User: The target is a bacterial MTH1187 family thiamine-binding protein.

Target sequence: MKVTGMVSITPIGVGMSLSDYIATCVRVLQESGLQCQLHAHGTNVEGDWENLCFALYRCFESLQQQNVRRISLWLKVEMRSDREPSLEAAVRSVEAKLRSEDSL

Starting nanobody sequence: EVQLVESGGGLVQPGGSLRLSCAASGFTVDDYLMSWVRQAPGKGLEWVSYIFVKIGMINYADSVKGRFTISRDNSKNTLYLQMNSLRAEDTASYYCARSRYSIREFDVWGQGTLVTVSS

Predicted complex (target, then binder):
């Protein structure tokens, strides 16, 4: 089943520098065959739900192997049965509404 | 060092049953997503089933649902495929394979075991 979502993974108790840990997780998500869009507060994902679940487990495992002892994960996931979900289509729909108003 | 060895293939009549085994060494099967993949003579690879026990993931190709059962025995570090109600189209070399990141990308393969379903 295809889903779209947003993942925010935060290692806790590792000091001020998080980017190496976040990069580890983003690489795992990308190698899992998910479409990924990194942004300031997390990573948007699009792909198979079971691939996402497997990738998230590998993210936890990889961080634990780097001696991260506490991890906070936030996940938003959307599925829809009327058509395939798409990150790009969702954004385009809102942008089109905004452009319609601006053209007045 | 890391190895997968399949066994249990053979000749069986349509409607019969076989159980395939895949002995793993150099790693623990429960730590990885493990799959069965088959190749019919002159054909490409066809994914059959996977299991990843850490998060309870089990799935089957539609062509084998209800007939095949994947399982493992952690004490023997062995993956199994129970094949029931076998059909001629199940004739193939059966491979076990290991995945690290993607469900369909495999980093370790066995040598395969041949299953022939013929009257």
């Amino acid at each position: 089943m295809k889903v779209t979502g947003m993942v925010s993974i935060t290692p806790i108790g590792v000091g001020m520098s998080l980017s190496d840990y976040i990069a580890t997780c983003v690489r795992v998500l990308q190698e899992s065959g998910l479409q990924c869009q990194l942004h300031a507060h997390g990573t948007n994902v699009e792909g198979d739900w079971e691939n996402l679940c497997f990738a998230l487990y590998r993210c936890f495992e990889s961080l634990q192997q780097q001696n991260v002892r506490r991890i906070s994960l936030w996940l938003k996931v959307e599925m829809r049965s009327d058509r395939e979900p798409s990150l790009e289509a969702a954004v385009r729909s809102v942008e089109a509404k905004l452009r319609s108003e601006d053209s007045l | 060092e890391v190895q997968l060895v399949e066994s249990g293939g053979g000749l069986v009549q349509p409607g019969g049953s076989l159980r395939l085994s895949c002995a793993a060494s150099g790693f623990t099967v429960d730590d990885y997503l493990m799959s069965w993949v088959r190749q019919a003579p002159g054909k490409g690879l066809e994914w059959v089933s996977y299991i990843f026990v850490k998060i309870g993931m089990i799935n089957y190709a539609d062509s084998v649902k209800g007939r095949f059962t994947i399982s493992r025995d952690n004490s023997k570090n062995t993956l199994y495929l129970q094949m029931n109600s076998l059909r001629a189209e199940d004739t193939a070399s059966y491979y076990c394979a290991r995945s690290r990141y993607s469900i369909r990308e495999f980093d370790v393969w066995g040598q395969g075991t041949l299953v022939t379903v013929s009257s």

Every structure and binding outcome discussed here is computed rather than measured. What do the binder replacements D31E and M57F do?

Model: Computed binding goes down, so the starting design remains the baseline. Binder position 31 keeps its backbone hydrogen bond to target Arg58. Binder Met57 rests against target Glu50 and Phe54, whereas phenylalanine meets Glu50 and Cys53. That shift may matter, but neither replacement is isolated.

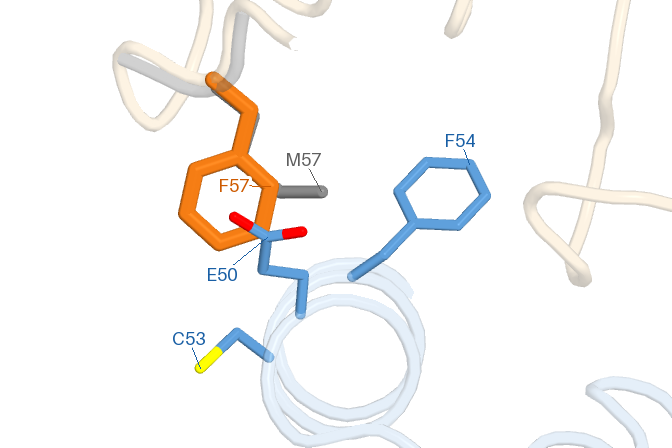
M57F beside target Glu50, Cys53 and Phe54, with the old side chain gray, the new one orange and target residues blue. Dashes in these pictures mark polar contacts in a single prediction; the description keeps to bonds found in a majority of the models.

User: What about R100K with Y101R?

Model: This candidate scores above the baseline and takes its place. Binder Arg101 keeps tyrosine's contacts with target Glu31, Ser32 and Arg58, but not Val28. Backbone hydrogen bonding to Arg58 passes from binder positions 31 and 100 to 101, leaving Lys100 only grazing the target. A positive charge near target Glu31 may help, though the gain belongs to the pair.

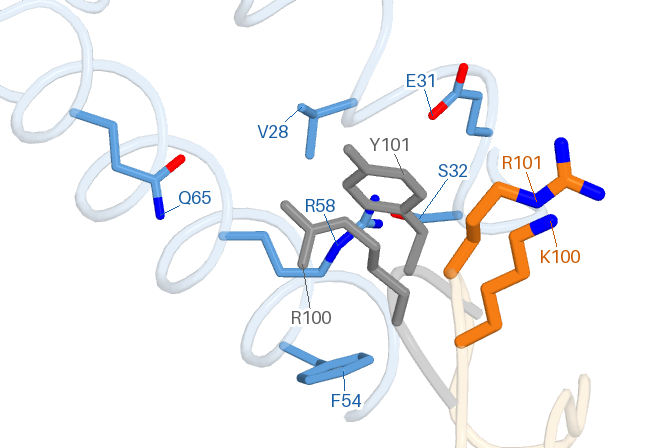
R100K and Y101R near target Val28, Glu31, Ser32 and Arg58.

User: How does L33I fare?

Model: It is predicted to weaken binding. Both side chains touch target Phe54, but binder Ile103 loses its contact with that ring. Branching closer to the backbone may disturb the packing around it.

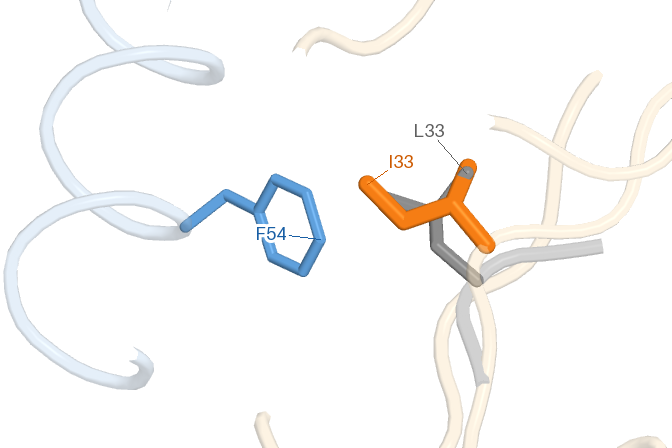
L33I next to target Phe54.

User: And M57N together with S102N?

Model: Computed binding goes down sharply. In the baseline, binder Met57 lies against target Glu50, and binder Ser102 against target Ser32. The candidate cannot be placed reliably on the target, so there are no new contacts to explain the drop.

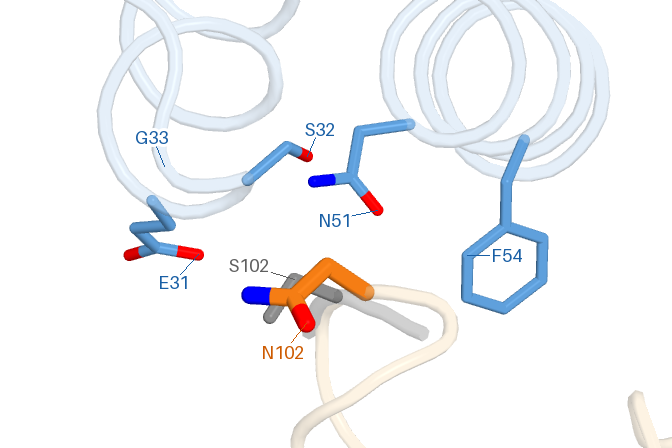
S102N with target Glu31, Ser32, Asn51 and Phe54.

User: What happens with M57F and R101Y?

Model: The pair is predicted to be very damaging. Binder Phe57 touches target Cys53 as well as Glu50, but binder Tyr101 lacks arginine's backbone hydrogen bond to target Arg58, and binder Ile103 comes away from target Phe54. Either loss could contribute.

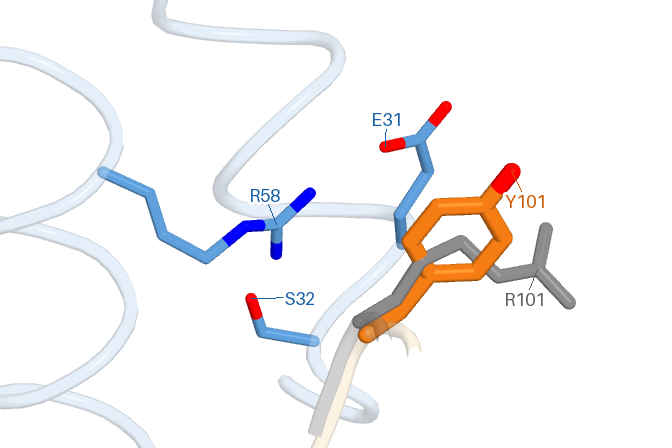
R101Y among target Glu31, Ser32 and Arg58.

User: What does I55V do?

Model: It scores below the baseline. Binder Ile55 spans target Cys53 and Tyr57, while valine, a carbon shorter, reaches only Tyr57. The extra carbon probably helps cover this hydrophobic patch of helix.

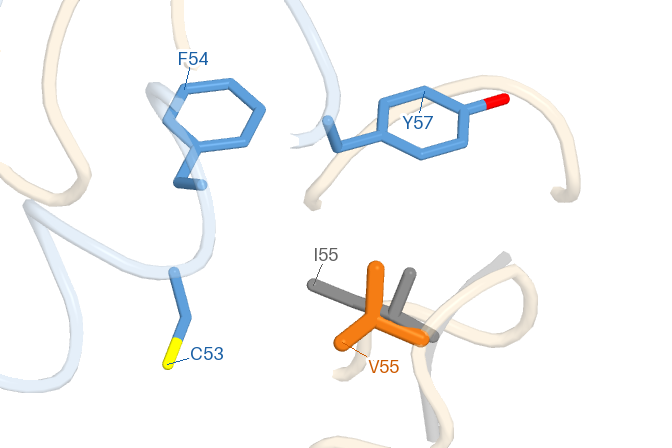
I55V facing target Cys53, Phe54 and Tyr57.

User: How about Y50F with I103L?

Model: The pair is predicted to be tolerated, with binding about level, and the baseline stays. Binder Phe50 still touches target Glu50, without tyrosine's hydrogen bond. Binder Leu103 keeps isoleucine's contacts with target Glu50 and Asn51 but loses Phe54.

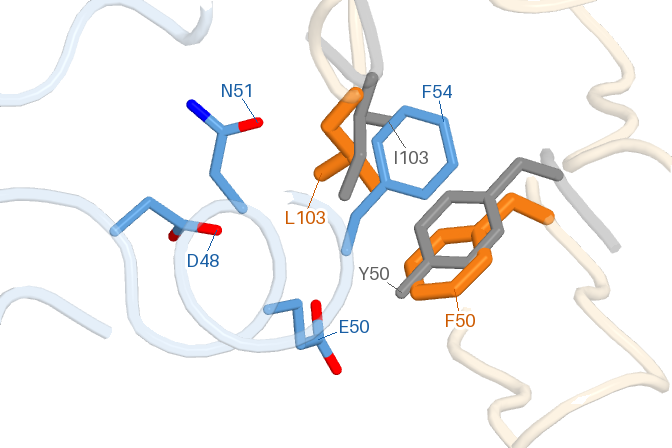
Y50F and I103L with target Asp48, Glu50, Asn51 and Phe54.

User: And Y50F alone?

Model: Computed binding goes up, and Y50F joins the baseline. The ring stays against target Glu50 while the hydroxyl's hydrogen bond disappears. Perhaps that bond does not repay the cost of stripping water from the hydroxyl. The result also suggests that I103L cancels this gain in the previous candidate.

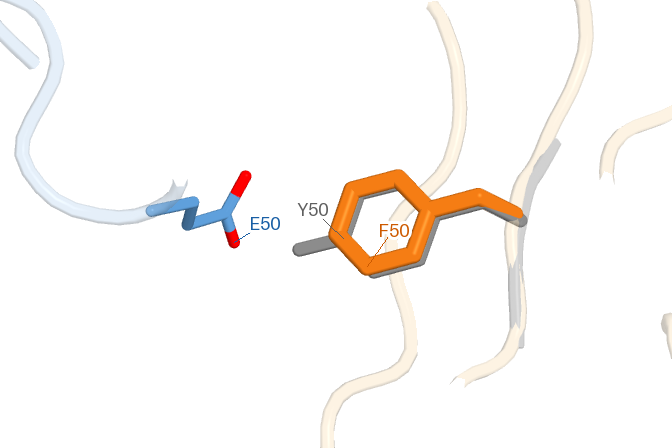
Y50F beside target Glu50.

User: What comes of S102Y and I103T?

Model: They are predicted to impair binding severely. Where serine only touches target Ser32, binder Tyr102 meets target Val28 and Arg58 and forms hydrogen bonds with Ser62 and, through backbone, Ser32. Binder Thr103, however, gives up isoleucine's hold on target Glu50, Asn51 and Phe54, merely brushing the surface. Binder Arg101 trades target Glu31 and Ser32 for a salt bridge with Glu61 and sits close to the similarly charged Arg58. The new contacts apparently cannot make up for the old.

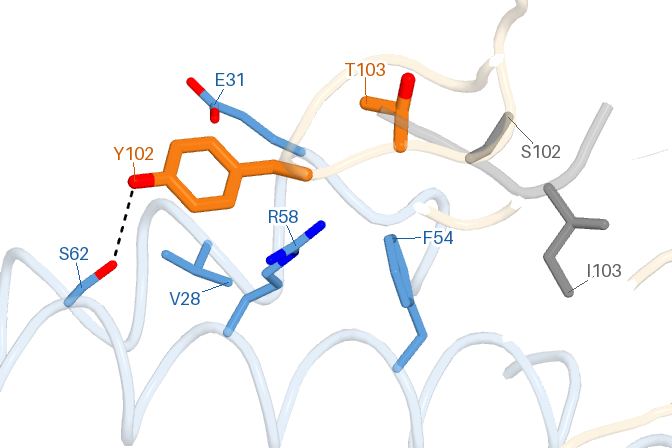
S102Y and I103T near target Val28, Glu31, Phe54, Arg58 and Ser62, with the old binder laid onto the new pose.

User: What about L33K with F52I?

Model: This candidate scores far below the baseline. Binder Leu33 and Phe52 both lean on target Phe54, and Phe52 also on target Tyr57. No trustworthy arrangement emerges after the change. A charge and a reshaped side chain may suit this aromatic patch poorly, but no contacts confirm that.

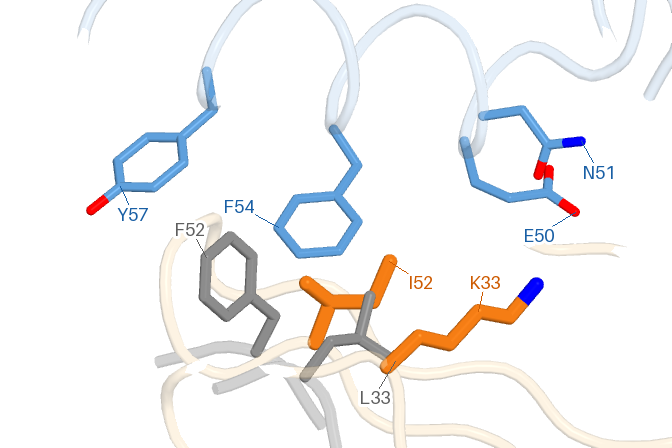
L33K and F52I with target Glu50, Asn51, Phe54 and Tyr57.

User: How does I103S do?

Model: It is predicted to weaken binding greatly. Serine keeps the backbone hydrogen bond to target Asn51 and also bonds to it through the side chain, but loses isoleucine's packing against target Glu50, Asn51 and Phe54. Binder Asn59 also stops packing against Glu50. A small polar group seems a poor substitute for filling this space.

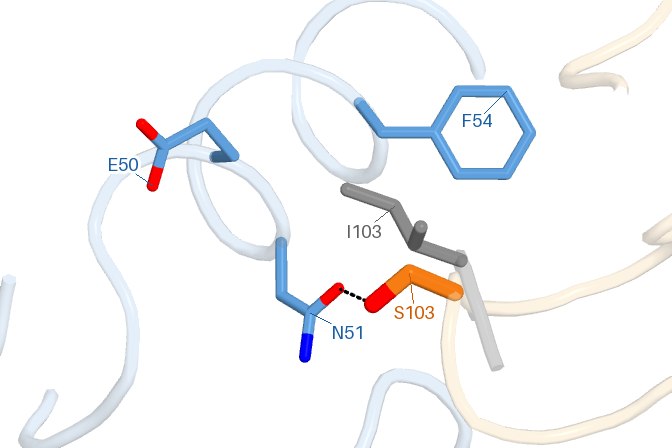
I103S beside target Glu50, Asn51 and Phe54.

User: And F52L with M57Y?

Model: Computed binding goes down steeply. The baseline sets binder Phe52 against target Phe54 and Tyr57, and binder Met57 against target Glu50. The candidate's placement is too uncertain to show what replaces these contacts, and neither replacement can be blamed alone.

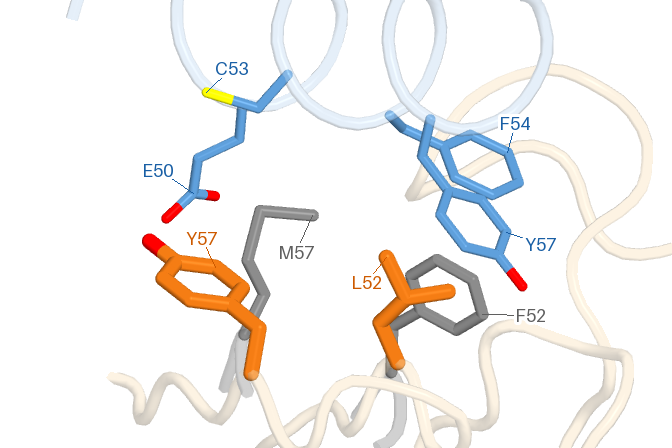
F52L and M57Y near target Glu50, Cys53, Phe54 and Tyr57.

User: What does I55V do now that the baseline carries Phe50?

Model: It is again predicted to be damaging. Valine keeps target Tyr57 and loses Cys53, as before, which supports the idea that isoleucine's reach matters.

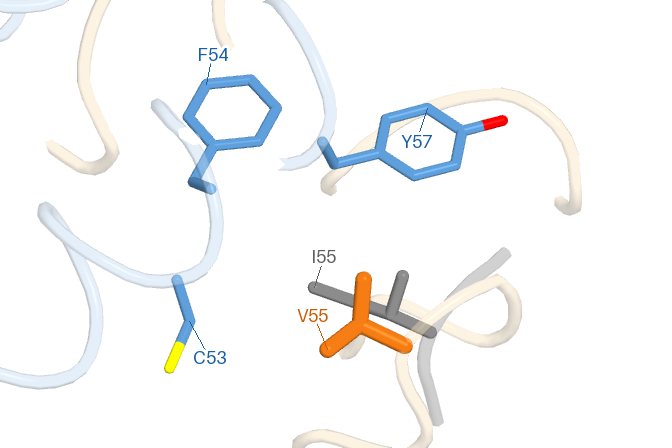
I55V alongside target Cys53, Phe54 and Tyr57.

User: What about S99N?

Model: Computed binding is essentially unchanged, so the baseline keeps Ser99. Serine touches target Phe54, whereas asparagine finds no consistent partner, and binder Ile103 shifts from target Glu50 to Asp48. The serine contact appears to count for little.

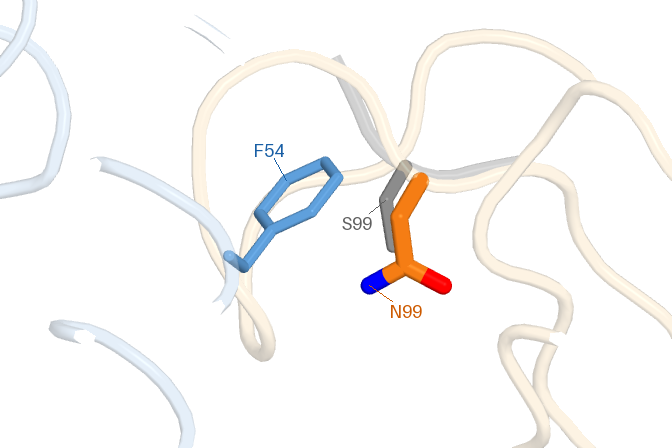
S99N near target Phe54.

User: How do K54Y and I55P fare?

Model: They score well below the baseline. Binder Tyr54 touches target Tyr57 as lysine does, but binder Pro55 loses that ring and keeps only target Cys53. Binder Asp31 gains contact with Tyr57 while approaching the similarly charged target Glu61, and binder Asn59 loses its hydrogen bond and packing with target Glu50. Proline may distort the loop, though its effect is not isolated.

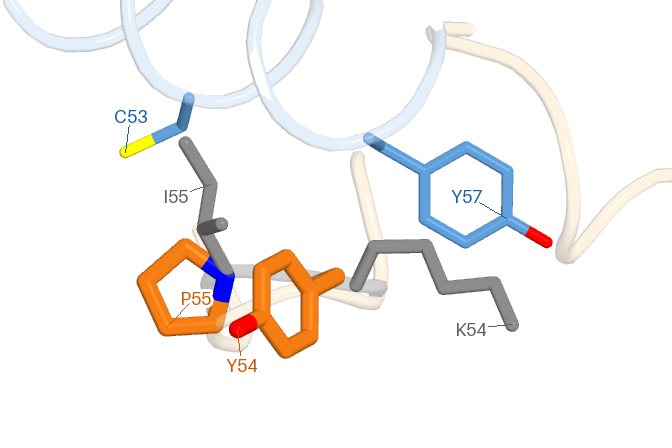
K54Y and I55P by target Cys53 and Tyr57, with the old binder superimposed on the new pose.

User: What happens with F52L and I103K?

Model: The pair is predicted to strengthen binding and enters the baseline. Binder Leu52 retains phenylalanine's contacts with target Phe54 and Tyr57. Binder Lys103 gives up isoleucine's packing against target Glu50 and Phe54, keeps the packing and backbone hydrogen bond with Asn51, and forms salt bridges with Asp48 and Glu50. Binder Asp31 also gains a backbone hydrogen bond to target Tyr57. Charge pairing is a plausible cause, but neither replacement appears alone.

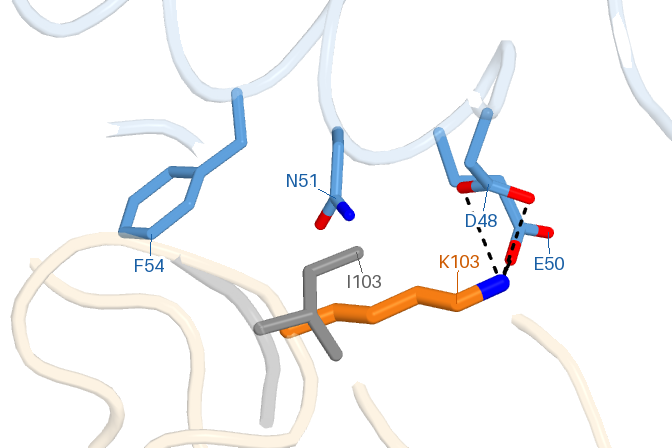
I103K among target Asp48, Glu50, Asn51 and Phe54.

User: And N59G with K100R?

Model: This candidate is predicted to be strongly damaging. Binder Gly59 cannot make asparagine's hydrogen bond to target Glu50, while either residue at binder position 100 only skims target Phe54 and Arg58. Packing is also lost between binder Leu52 and target Tyr57, and between binder Lys103 and target Asn51.

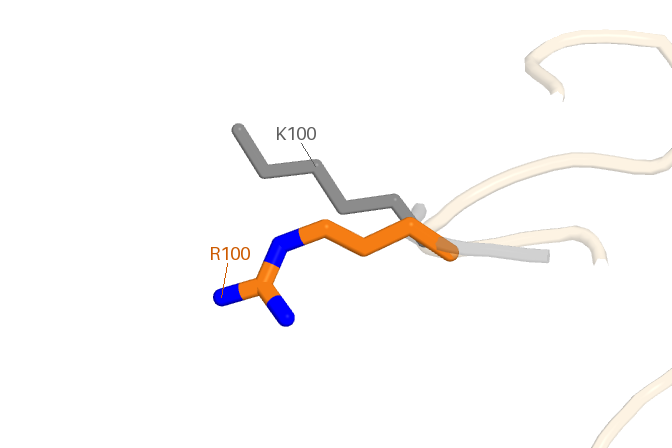
K100R, with no target residue close enough to be drawn.

User: What does N59G do by itself?

Model: Computed binding goes far down here too, so K100R is not needed for a large drop. The hydrogen bond to target Glu50 vanishes, and binder Lys103 again stops packing against target Asn51. Binder Asn59 probably steadies this region, and glycine's flexibility may add to the loss.

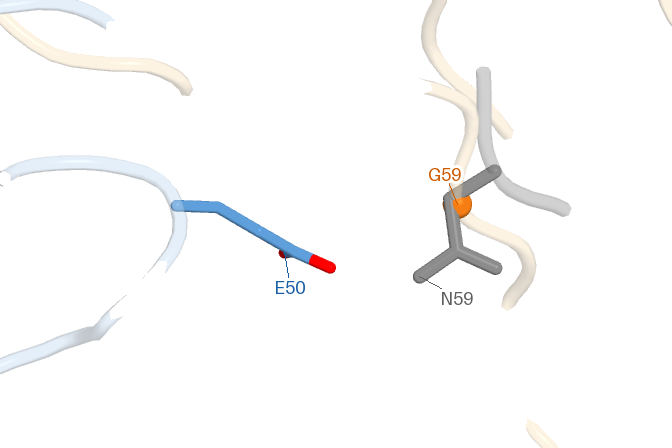
N59G beside target Glu50.

User: Which design is best overall?

Model: The one carrying Y50F, F52L, R100K, Y101R and I103K. It scores far above the start, although its interface is predicted with only moderate confidence.

Final sequence: EVQLVESGGGLVQPGGSLRLSCAASGFTVDDYLMSWVRQAPGKGLEWVSFILVKIGMINYADSVKGRFTISRDNSKNTLYLQMNSLRAEDTASYYCARSKRSKREFDVWGQGTLVTVSS

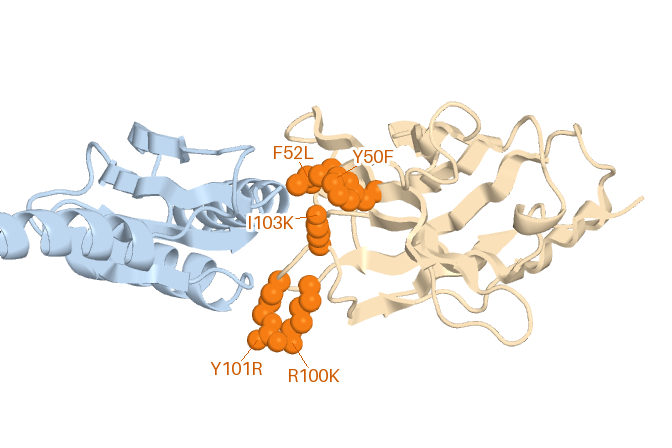
The whole final complex, with the target pale blue, the binder pale orange and side chains that differ from the start as orange spheres.

User: What does this target want from a binder?

Model: Around target Asp48, Glu50 and Asn51, the predictions favor a binder with phenylalanine at 50, a hydrogen-bonding asparagine at 59 and a sizeable side chain at 103, either isoleucine for packing or, alongside Leu52, lysine for salt bridges.

Over target Cys53, Phe54 and Tyr57, they favor closely fitted hydrophobic side chains: binder Leu33, leucine or phenylalanine at 52, Ile55 and Met57. Near target Glu31, Ser32 and Arg58, they favor binder Arg101, paired with Lys100, and its backbone hydrogen bonds.

In the binder, they argue against glycine at 59, a small polar residue at 103, valine at 55 and isoleucine at 33. Lysine at 33, proline at 55 and replacements of Met57 or Ser102 also look risky, though that evidence comes only from paired changes.